The target is ClpS, a bacterial adapter protein that delivers substrates to the ATP-dependent Clp protease. The site in question combines a loop with neighboring helices.

Target sequence: MHGSKQLSQHDWDSDSDVVTEKKTRLKKPRLFKVIFHNDNYTTMEFVVQILEQVFHKSPAESAQIMLRVHNHGSGVAGIYPREVAETKLETTIALARREGHPLMVTMEPE

The starting binder is a 64-residue minibinder: QFRPFSDEDMEKLFRKIFEEAKEKVKESPEDKEKFLEIFRELIKIFKIYSEFAEILAKKKKKLQ

Predicted structure:
């Protein structure tokens, strides 16, 4: 029942504990969900287009996310480190307003 | 609720989805994990189509 012996624990016992905690605290960036919210004026086509072009979702996944927002009120467009999430949020809002869509986009920690 | 696709835009979307699925099949004919992925994509497409079919049915009801 002790299969962990084959994991080369000899090399990683004390160093991996200390290094893992350091790396986790120092190198684990906080991830943020970018969330689209439903409204009565934005078109389905625009939402799918943004998910493909800005969030780089496949056509099938873009349609699925759009339908989730449409049917449930909100949906996650993607999950990214803070600065990337902010950039995608700002780009989406700018494109939406340019096309006359009131699409509401927020972000929150994962 | 978002404003729905026109019939034309919906057909364009499904055409993109089908073409992407076809390319995945061609790329890895021997890959069994790829085969299962194709099945998962077909299920997703069916769910998307079912939801759009409901929206279209409501639209036709209003026109009649």
């Amino acid at each position: 029942m002790h299969g962990s012996k084959q994991l080369s624990q000899h090399d990683w016992d004390s160093d991996s504990d200390v290094v893992t905690e350091k790396k986790t605290r120092l190198k684990k960036p906080r991830l943020f969900k970018v969330i689209f919210h439903n409204d009565n004026y934005t078109t389905m086509e625009f939402v799918v287009q943004i998910l493909e072009q800005v969030f780089h979702k496949s056509p099938a996944e873009s349609a699925q996310i759009m339908l989730r927002v449409h049917n449930h009120g909100s949906g996650v467009a993607g999950i990214y480190p803070r600065e990337v999430a902010e950039t995608k949020l700002e780009t989406t809002i700018a494109l939406a307003r340019r096309e006359g869509h009131p699409l509401m986009v927020t972000m929150e920690p994962e | 609720q978002f404003r729905p696709f026109s019939d034309e835009d919906m057909e364009k979307l499904f055409r993109k989805i089908f073409e992407e699925a076809k390319e995945k099949v061609k790329e890895s004919p021997e890959d069994k994990e790829k085969f299962l992925e194709i099945f998962r994509e077909l299920i997703k497409i069916f769910k998307i189509y079912s939801e759009f079919a409901e929206i279209l049915a409501k639209k036709k009801k209003k026109l009649q």

Its N-terminal loop lies along the target's Asn38 to Met44, while its two helices rest on the target surface around Pro59, Ala60 and Leu67. Nothing here is measured in a lab: every structure and outcome comes from computer prediction. Each mutant is made from, and compared with, the best design so far.

Problem: The binder's Phe2 sits in a pocket lined by target residues including Thr42, Met44, Val47, Met66, Val69 and His70. What does Phe2Leu do?

Solution: Predicted affinity rises sharply, and the replacement is kept. Leucine retains those contacts and the backbone hydrogen bonds to the target's Asn38, Asp39 and His70, but no longer reaches Leu103. Elsewhere, the binder's Phe5 gains the target's Met66 and its Glu20 bonds to the Ala60 backbone, while its Ile48 loses several contacts. Leucine may fill the pocket in a way that lets the whole binder settle better.

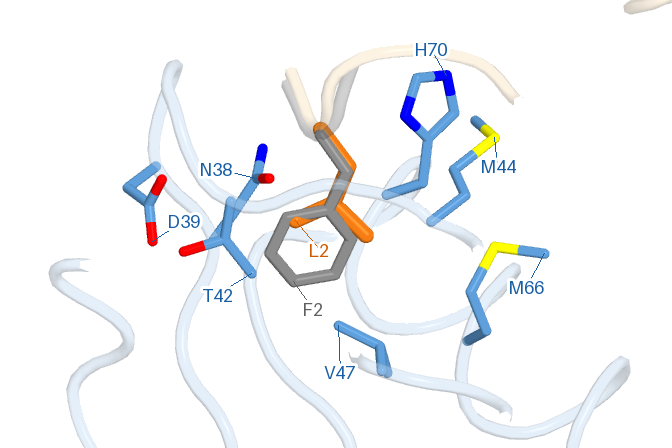
Phe2Leu near the target's Met44, Val47 and Met66, with the old side chain gray, the new one orange and target residues blue. These views use one predicted model apiece and draw its polar contacts as dashes; the text goes by what most predictions agree on, which may be fewer bonds.

Problem: In the binder, Phe5 touches the target's Met44, Glu45 and Met66, and Asp9 lies near the like-charged Glu45. How does Phe5Tyr/Asp9Glu fare?

Solution: The modelled interaction gets much weaker. Tyr5 lacks the Met66 contact, Glu9 still faces a negative charge, and the binder's Glu20 loses its hydrogen bonds. A hydroxyl may be unwelcome beside the methionines, but either replacement could be responsible.

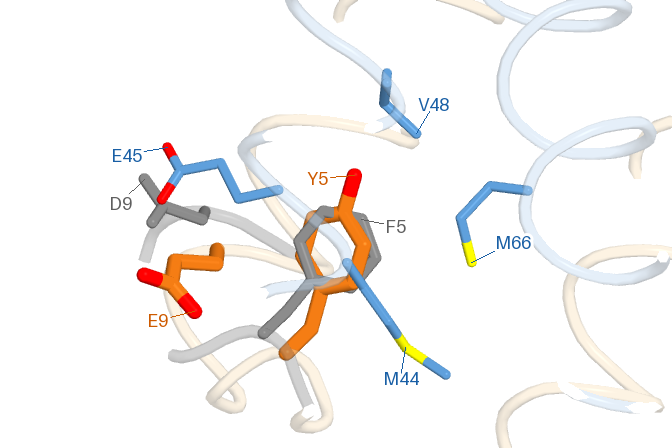
Phe5Tyr/Asp9Glu with the target's Met44, Glu45, Val48 and Met66.

Problem: Leu2 occupies the pocket, and Ile17, in the binder's first helix, rests on the target's Pro59 and Ala60. What follows from Leu2Thr/Ile17Leu?

Solution: This mutant is expected to be a far weaker binder, and it cannot be placed reliably on the target. Small, polar threonine seems a poor filler for a greasy pocket, though Leu17 may share the blame.

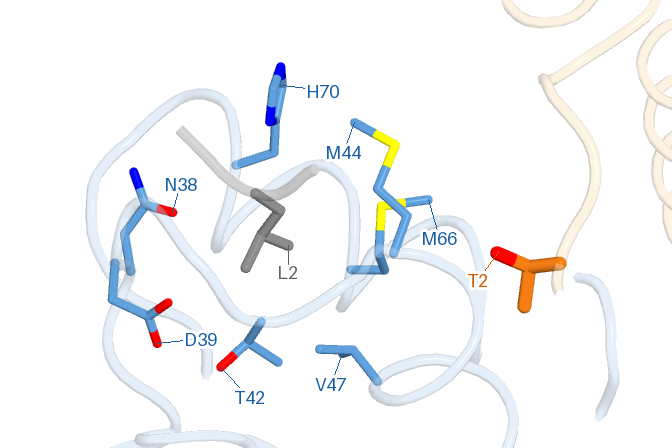
Leu2Thr laid onto the earlier design's pose, near the target's Met44, Val47 and Met66.

Problem: The binder's Lys16 forms a salt bridge with the target's Glu52 and, like Ile17, touches Pro59. What is the effect of Lys16Ala/Ile17Val?

Solution: Predicted affinity hardly moves, and the pair is not adopted. The salt bridge disappears, but both smaller residues still touch Pro59, Val17 keeps Ala60, and the binder's Leu13 gains Ala63. The bridge appears dispensable, unless the valine compensates for it.

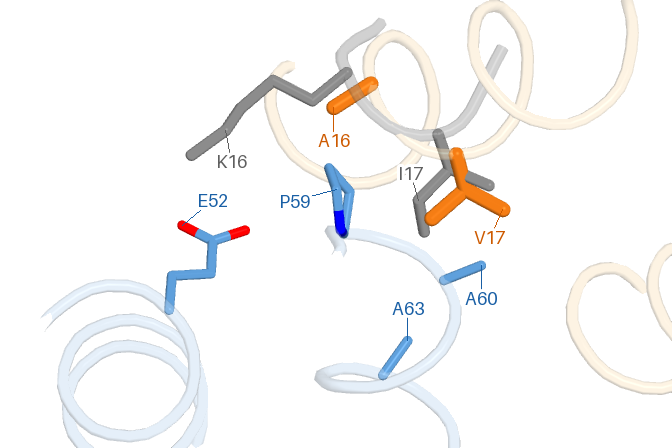
Lys16Ala/Ile17Val with the target's Glu52, Pro59, Ala60 and Ala63.

Problem: Consider the binder's Phe5 again, against the target's Met44, Glu45 and Met66. What happens with Phe5Leu?

Solution: The predicted effect is negative. Leu5 gives up all three contacts and touches only the target's Thr43. This patch probably favors a broad, wholly nonpolar ring, which would fit the tyrosine mutant too.

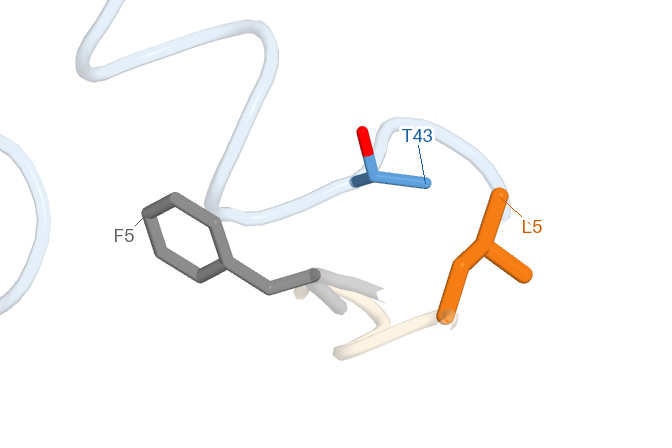
Phe5Leu beside the target's Thr43, with the old binder laid onto the new pose.

Problem: The binder's Arg3 lies against the target's Tyr41 and Thr43, and its backbone hydrogen-bonds to Thr42 and Met44. How does Arg3Thr compare?

Solution: It is computed to be strongly unfavorable. Threonine preserves the backbone bonds and adds a hydrogen bond to the Tyr41 backbone, yet it no longer packs against that residue. The binder's Glu20 also stops packing against Ala60. Arginine's long, flexible side chain probably supplies a contact with Tyr41 that one hydrogen bond cannot replace.

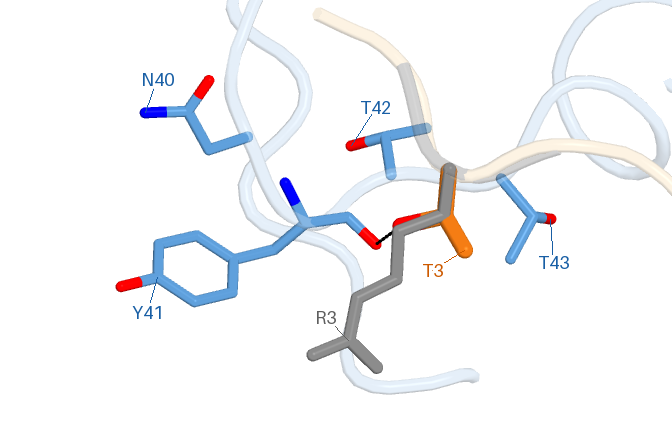
Arg3Thr with the target's Asn40, Tyr41, Thr42 and Thr43.

Problem: Leu2 fills the pocket, while Ile38, in the binder's second helix, touches the target's Ala60 and Gln64. What about Leu2Gly/Ile38Leu?

Solution: Predicted affinity falls steeply, and no dependable bound arrangement emerges. Glycine would leave the pocket empty and make the loop floppier. That is the likelier cause, although Leu38 is not tested separately.

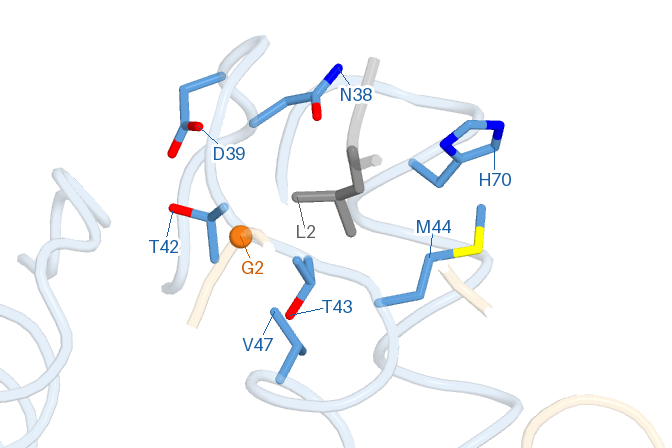
Leu2Gly laid onto the earlier design's pose, near the target's Thr42, Met44 and Val47.

Problem: The binder's Leu2 contacts the target's Met44, Val47, Met66 and Val69, among others. What does its isomer do, in Leu2Ile?

Solution: The modelled interaction gets far weaker, and the binder's position becomes uncertain. Size and greasiness are unchanged, so shape is the likely reason. Isoleucine, like threonine, branches at the first side-chain carbon, which may crowd the pocket's entrance.

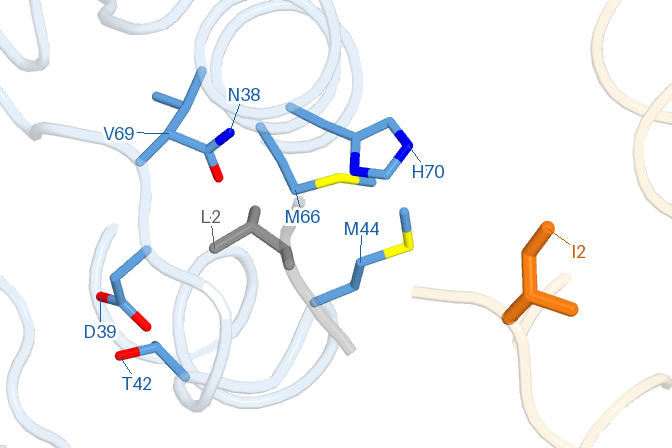
Leu2Ile laid onto the earlier design's pose, near the target's Met44, Met66 and Val69.

Problem: Ile43, in the binder's second helix, has no lasting contact with the target. What comes of Ile43Leu?

Solution: The mutant is expected to be a stronger binder and becomes the best design so far. Leu43 has no lasting contact either, so the interface does not explain the gain. Leucine generally suits helices better and may steady the fold.

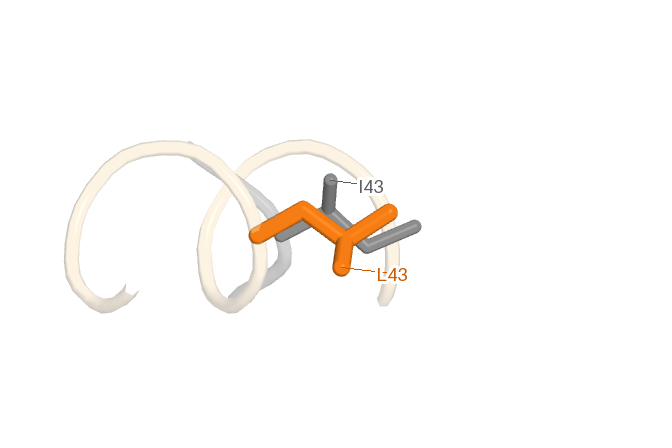
Ile43Leu, with no target residue near enough to be drawn.

Problem: Phe35, also in the binder's second helix, touches just one target residue, Ala60. How does Phe35Ala turn out?

Solution: The predicted effect is strongly negative. Ala35 has no steady hold on the target, and the binder's Glu20 loses its hydrogen bonds to Ser58 and the Ala60 backbone. The ring may support this whole corner of the interface.

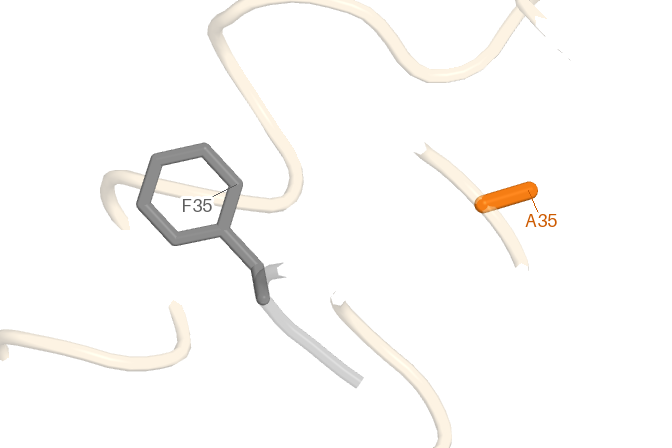
Phe35Ala, with the old binder laid onto the new pose and no target residue close enough to draw.

Problem: The binder's Leu2 is surrounded by the target's Met44, Val47, Met66 and their neighbors. What does Leu2Lys bring?

Solution: Predicted affinity falls a long way, with no trustworthy placement of the binder. Lysine is long enough to enter, but burying its charge among methionines and valines is probably too costly.

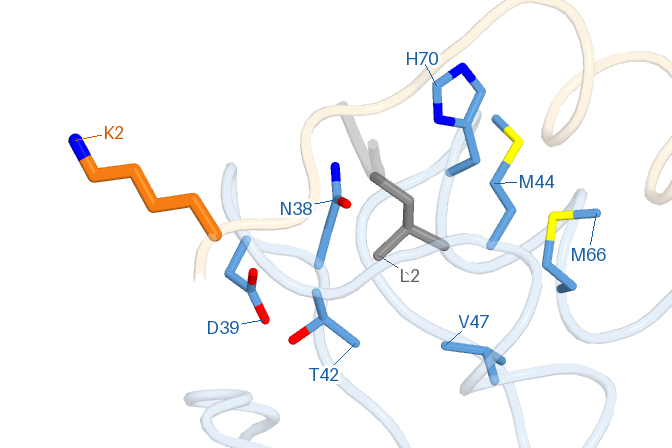
Leu2Lys laid onto the earlier design's pose, near the target's Asp39, Met44, Val47 and Met66.

Problem: The binder's Ile17 meets the target's Pro59 and Ala60. What is the result of Ile17Phe?

Solution: It is computed to be highly unfavorable, and the complex is no longer modelled with confidence. Valine was tolerated here alongside Ala16, so the space probably accepts a compact side chain but not a bulky ring.

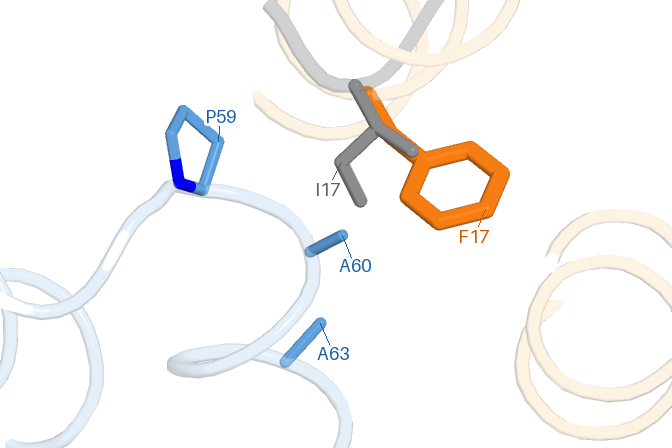
Ile17Phe with the target's Pro59, Ala60 and Ala63.

Problem: The binder's Gln1 only grazes the target's Asn38, Asp39, Asn40 and His70, next to Leu2 in the pocket. How does Gln1His/Leu2Tyr fare?

Solution: The modelled interaction stays about as strong, and the pair is not kept. His1 hydrogen-bonds with Asp39, Asn40 and His70. Tyr2 reaches the target's Leu103 and bonds to the His37 backbone, which may satisfy its buried hydroxyl. The pocket can evidently hold a ring, but the pair's added contacts bring no net gain.

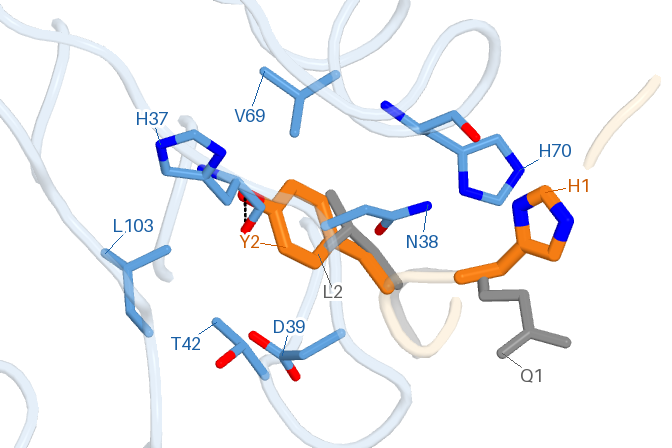
Gln1His/Leu2Tyr with the target's His37, Asp39, His70 and Leu103.

Problem: Return to the binder's Arg3, lying along the target's Tyr41 and Thr43. What does Arg3Trp do?

Solution: This mutant is expected to be a much weaker binder. Tryptophan retains the backbone bonds and the Thr43 contact but, like threonine, fails to pack against Tyr41. Bulk alone does not seem to replace arginine's flexible reach, or perhaps its charge.

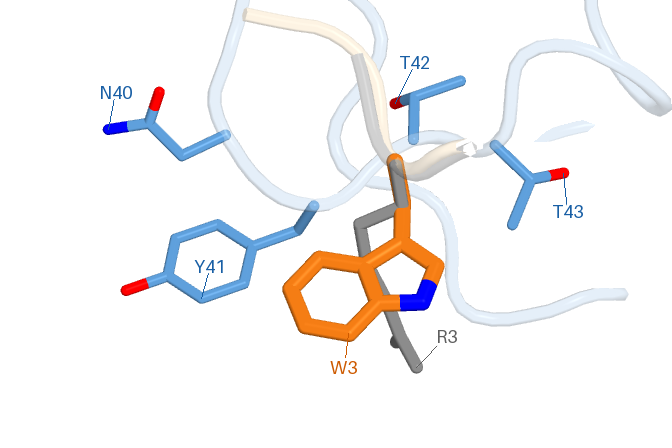
Arg3Trp with the target's Asn40, Tyr41, Thr42 and Thr43.

Problem: The binder's Gln1 brushes the target's Asn38 to Asn40 and His70, and Phe46, in its second helix, has no consistent target contact. What follows from Gln1Gly/Phe46His?

Solution: Predicted affinity rises, and both replacements are carried forward. The Gly1 backbone hydrogen-bonds to Asn40, the binder's Arg3 gains contact with Thr42, and His46 remains out of steady contact. A minimal first residue may help the terminus settle, but the credit cannot be divided between the two.

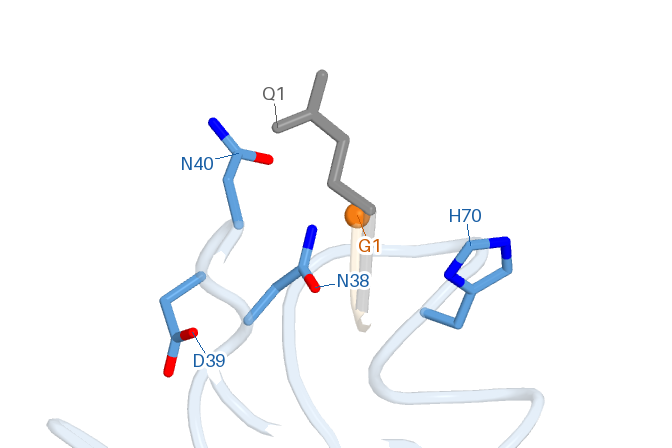
Gln1Gly with the target's Asn38, Asp39, Asn40 and His70.

Problem: The binder's Phe35 still rests on the target's Ala60. How does Phe35Ile compare?

Solution: The modelled interaction gets much weaker. Isoleucine scarcely reaches Ala60, and the binder's Arg3 loses contact with Asn40 and Thr42. Together with the alanine mutant, this suggests that the position needs a ring's reach as well as a nonpolar surface.

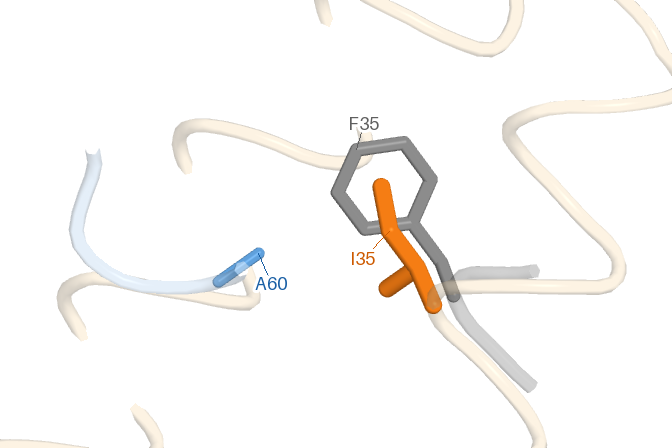
Phe35Ile beside the target's Ala60.

Problem: Leu2 sits in the pocket, and the binder's Glu20 hydrogen-bonds to the target's Ser58 and the Ala60 backbone. What happens with Leu2Phe/Glu20His?

Solution: The predicted effect is large and negative. Phe2 regains its original contacts, His20 merely touches Ser58 without either hydrogen bond, and Arg3 loses Asn40 and Thr42. Phenylalanine already trailed leucine in the starting design, so the drop cannot be assigned to His20 alone.

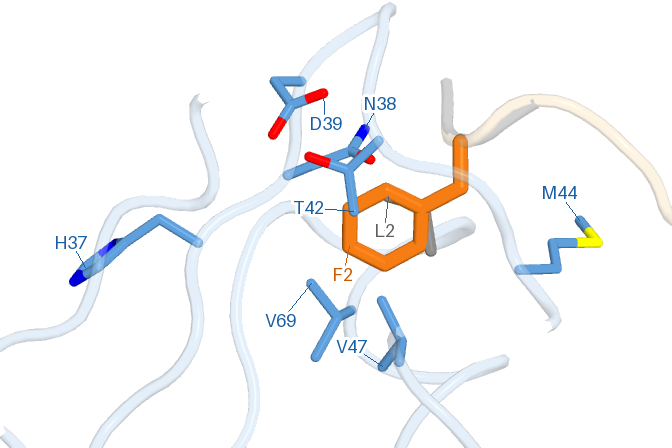
Leu2Phe with the target's His37, Asp39, Met44, Val47 and Val69.

Problem: On the binder's second helix, Phe35 touches the target's Ala60 and Leu42 touches Leu67. What is the effect of Phe35Trp/Leu42Ile?

Solution: The pair is computed to be unfavorable. Trp35 keeps Ala60, but Ile42 trades Leu67 for Ala63. The binder's Leu13, Ile38 and Glu41 lose Val48, Ala60 and Leu67, respectively. The helices probably shift, and either replacement could be the cause.

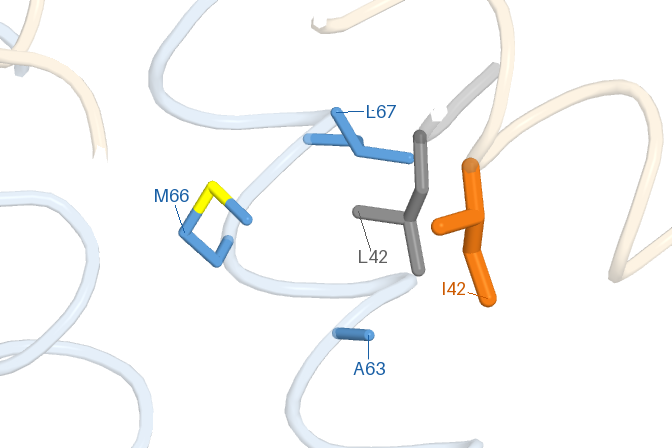
Leu42Ile with the target's Ala63, Met66 and Leu67.

The best design overall carries Gln1Gly/Phe2Leu/Ile43Leu/Phe46His. It is expected to be a far stronger binder than the starting design, and its interface is modelled with confidence.

Final sequence: GLRPFSDEDMEKLFRKIFEEAKEKVKESPEDKEKFLEIFRELLKIHKIYSEFAEILAKKKKKLQ

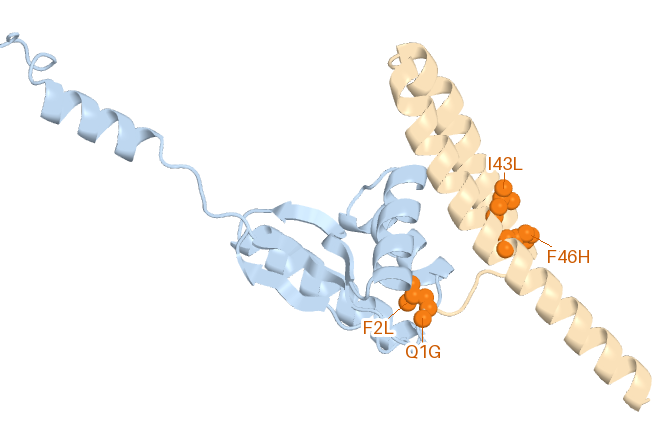
The final complex, with the target pale blue, the binder pale orange and side chains that differ from the start as orange spheres.

What does this target want from a binder? The predictions favor, above all, leucine at position 2, buried among the target's Met44, Val47, Met66 and Val69 and held by backbone hydrogen bonds to Asn38, Asp39 and His70. Aromatic rings fit there without doing better, while isoleucine, lysine and mutants carrying threonine or glycine lose a reliable pose. Next come arginine at binder position 3, along the target's Tyr41, and phenylalanine at position 5, against Met44 and Met66.

Around the target's Pro59 and Ala60, the predictions favor a compact nonpolar residue at binder position 17 and phenylalanine at 35. Glu20's hydrogen bonds and Leu42's contact with the target's Leu67 seem worth preserving, although neither is tested alone, whereas the Lys16 salt bridge appears optional. Leu43, and Gly1 together with His46, add predicted strength with little direct contact. The things to avoid are charge or branching next to the backbone at position 2, a short or rigid residue at 3, a bulky ring at 17, and smaller side chains at 5 and 35.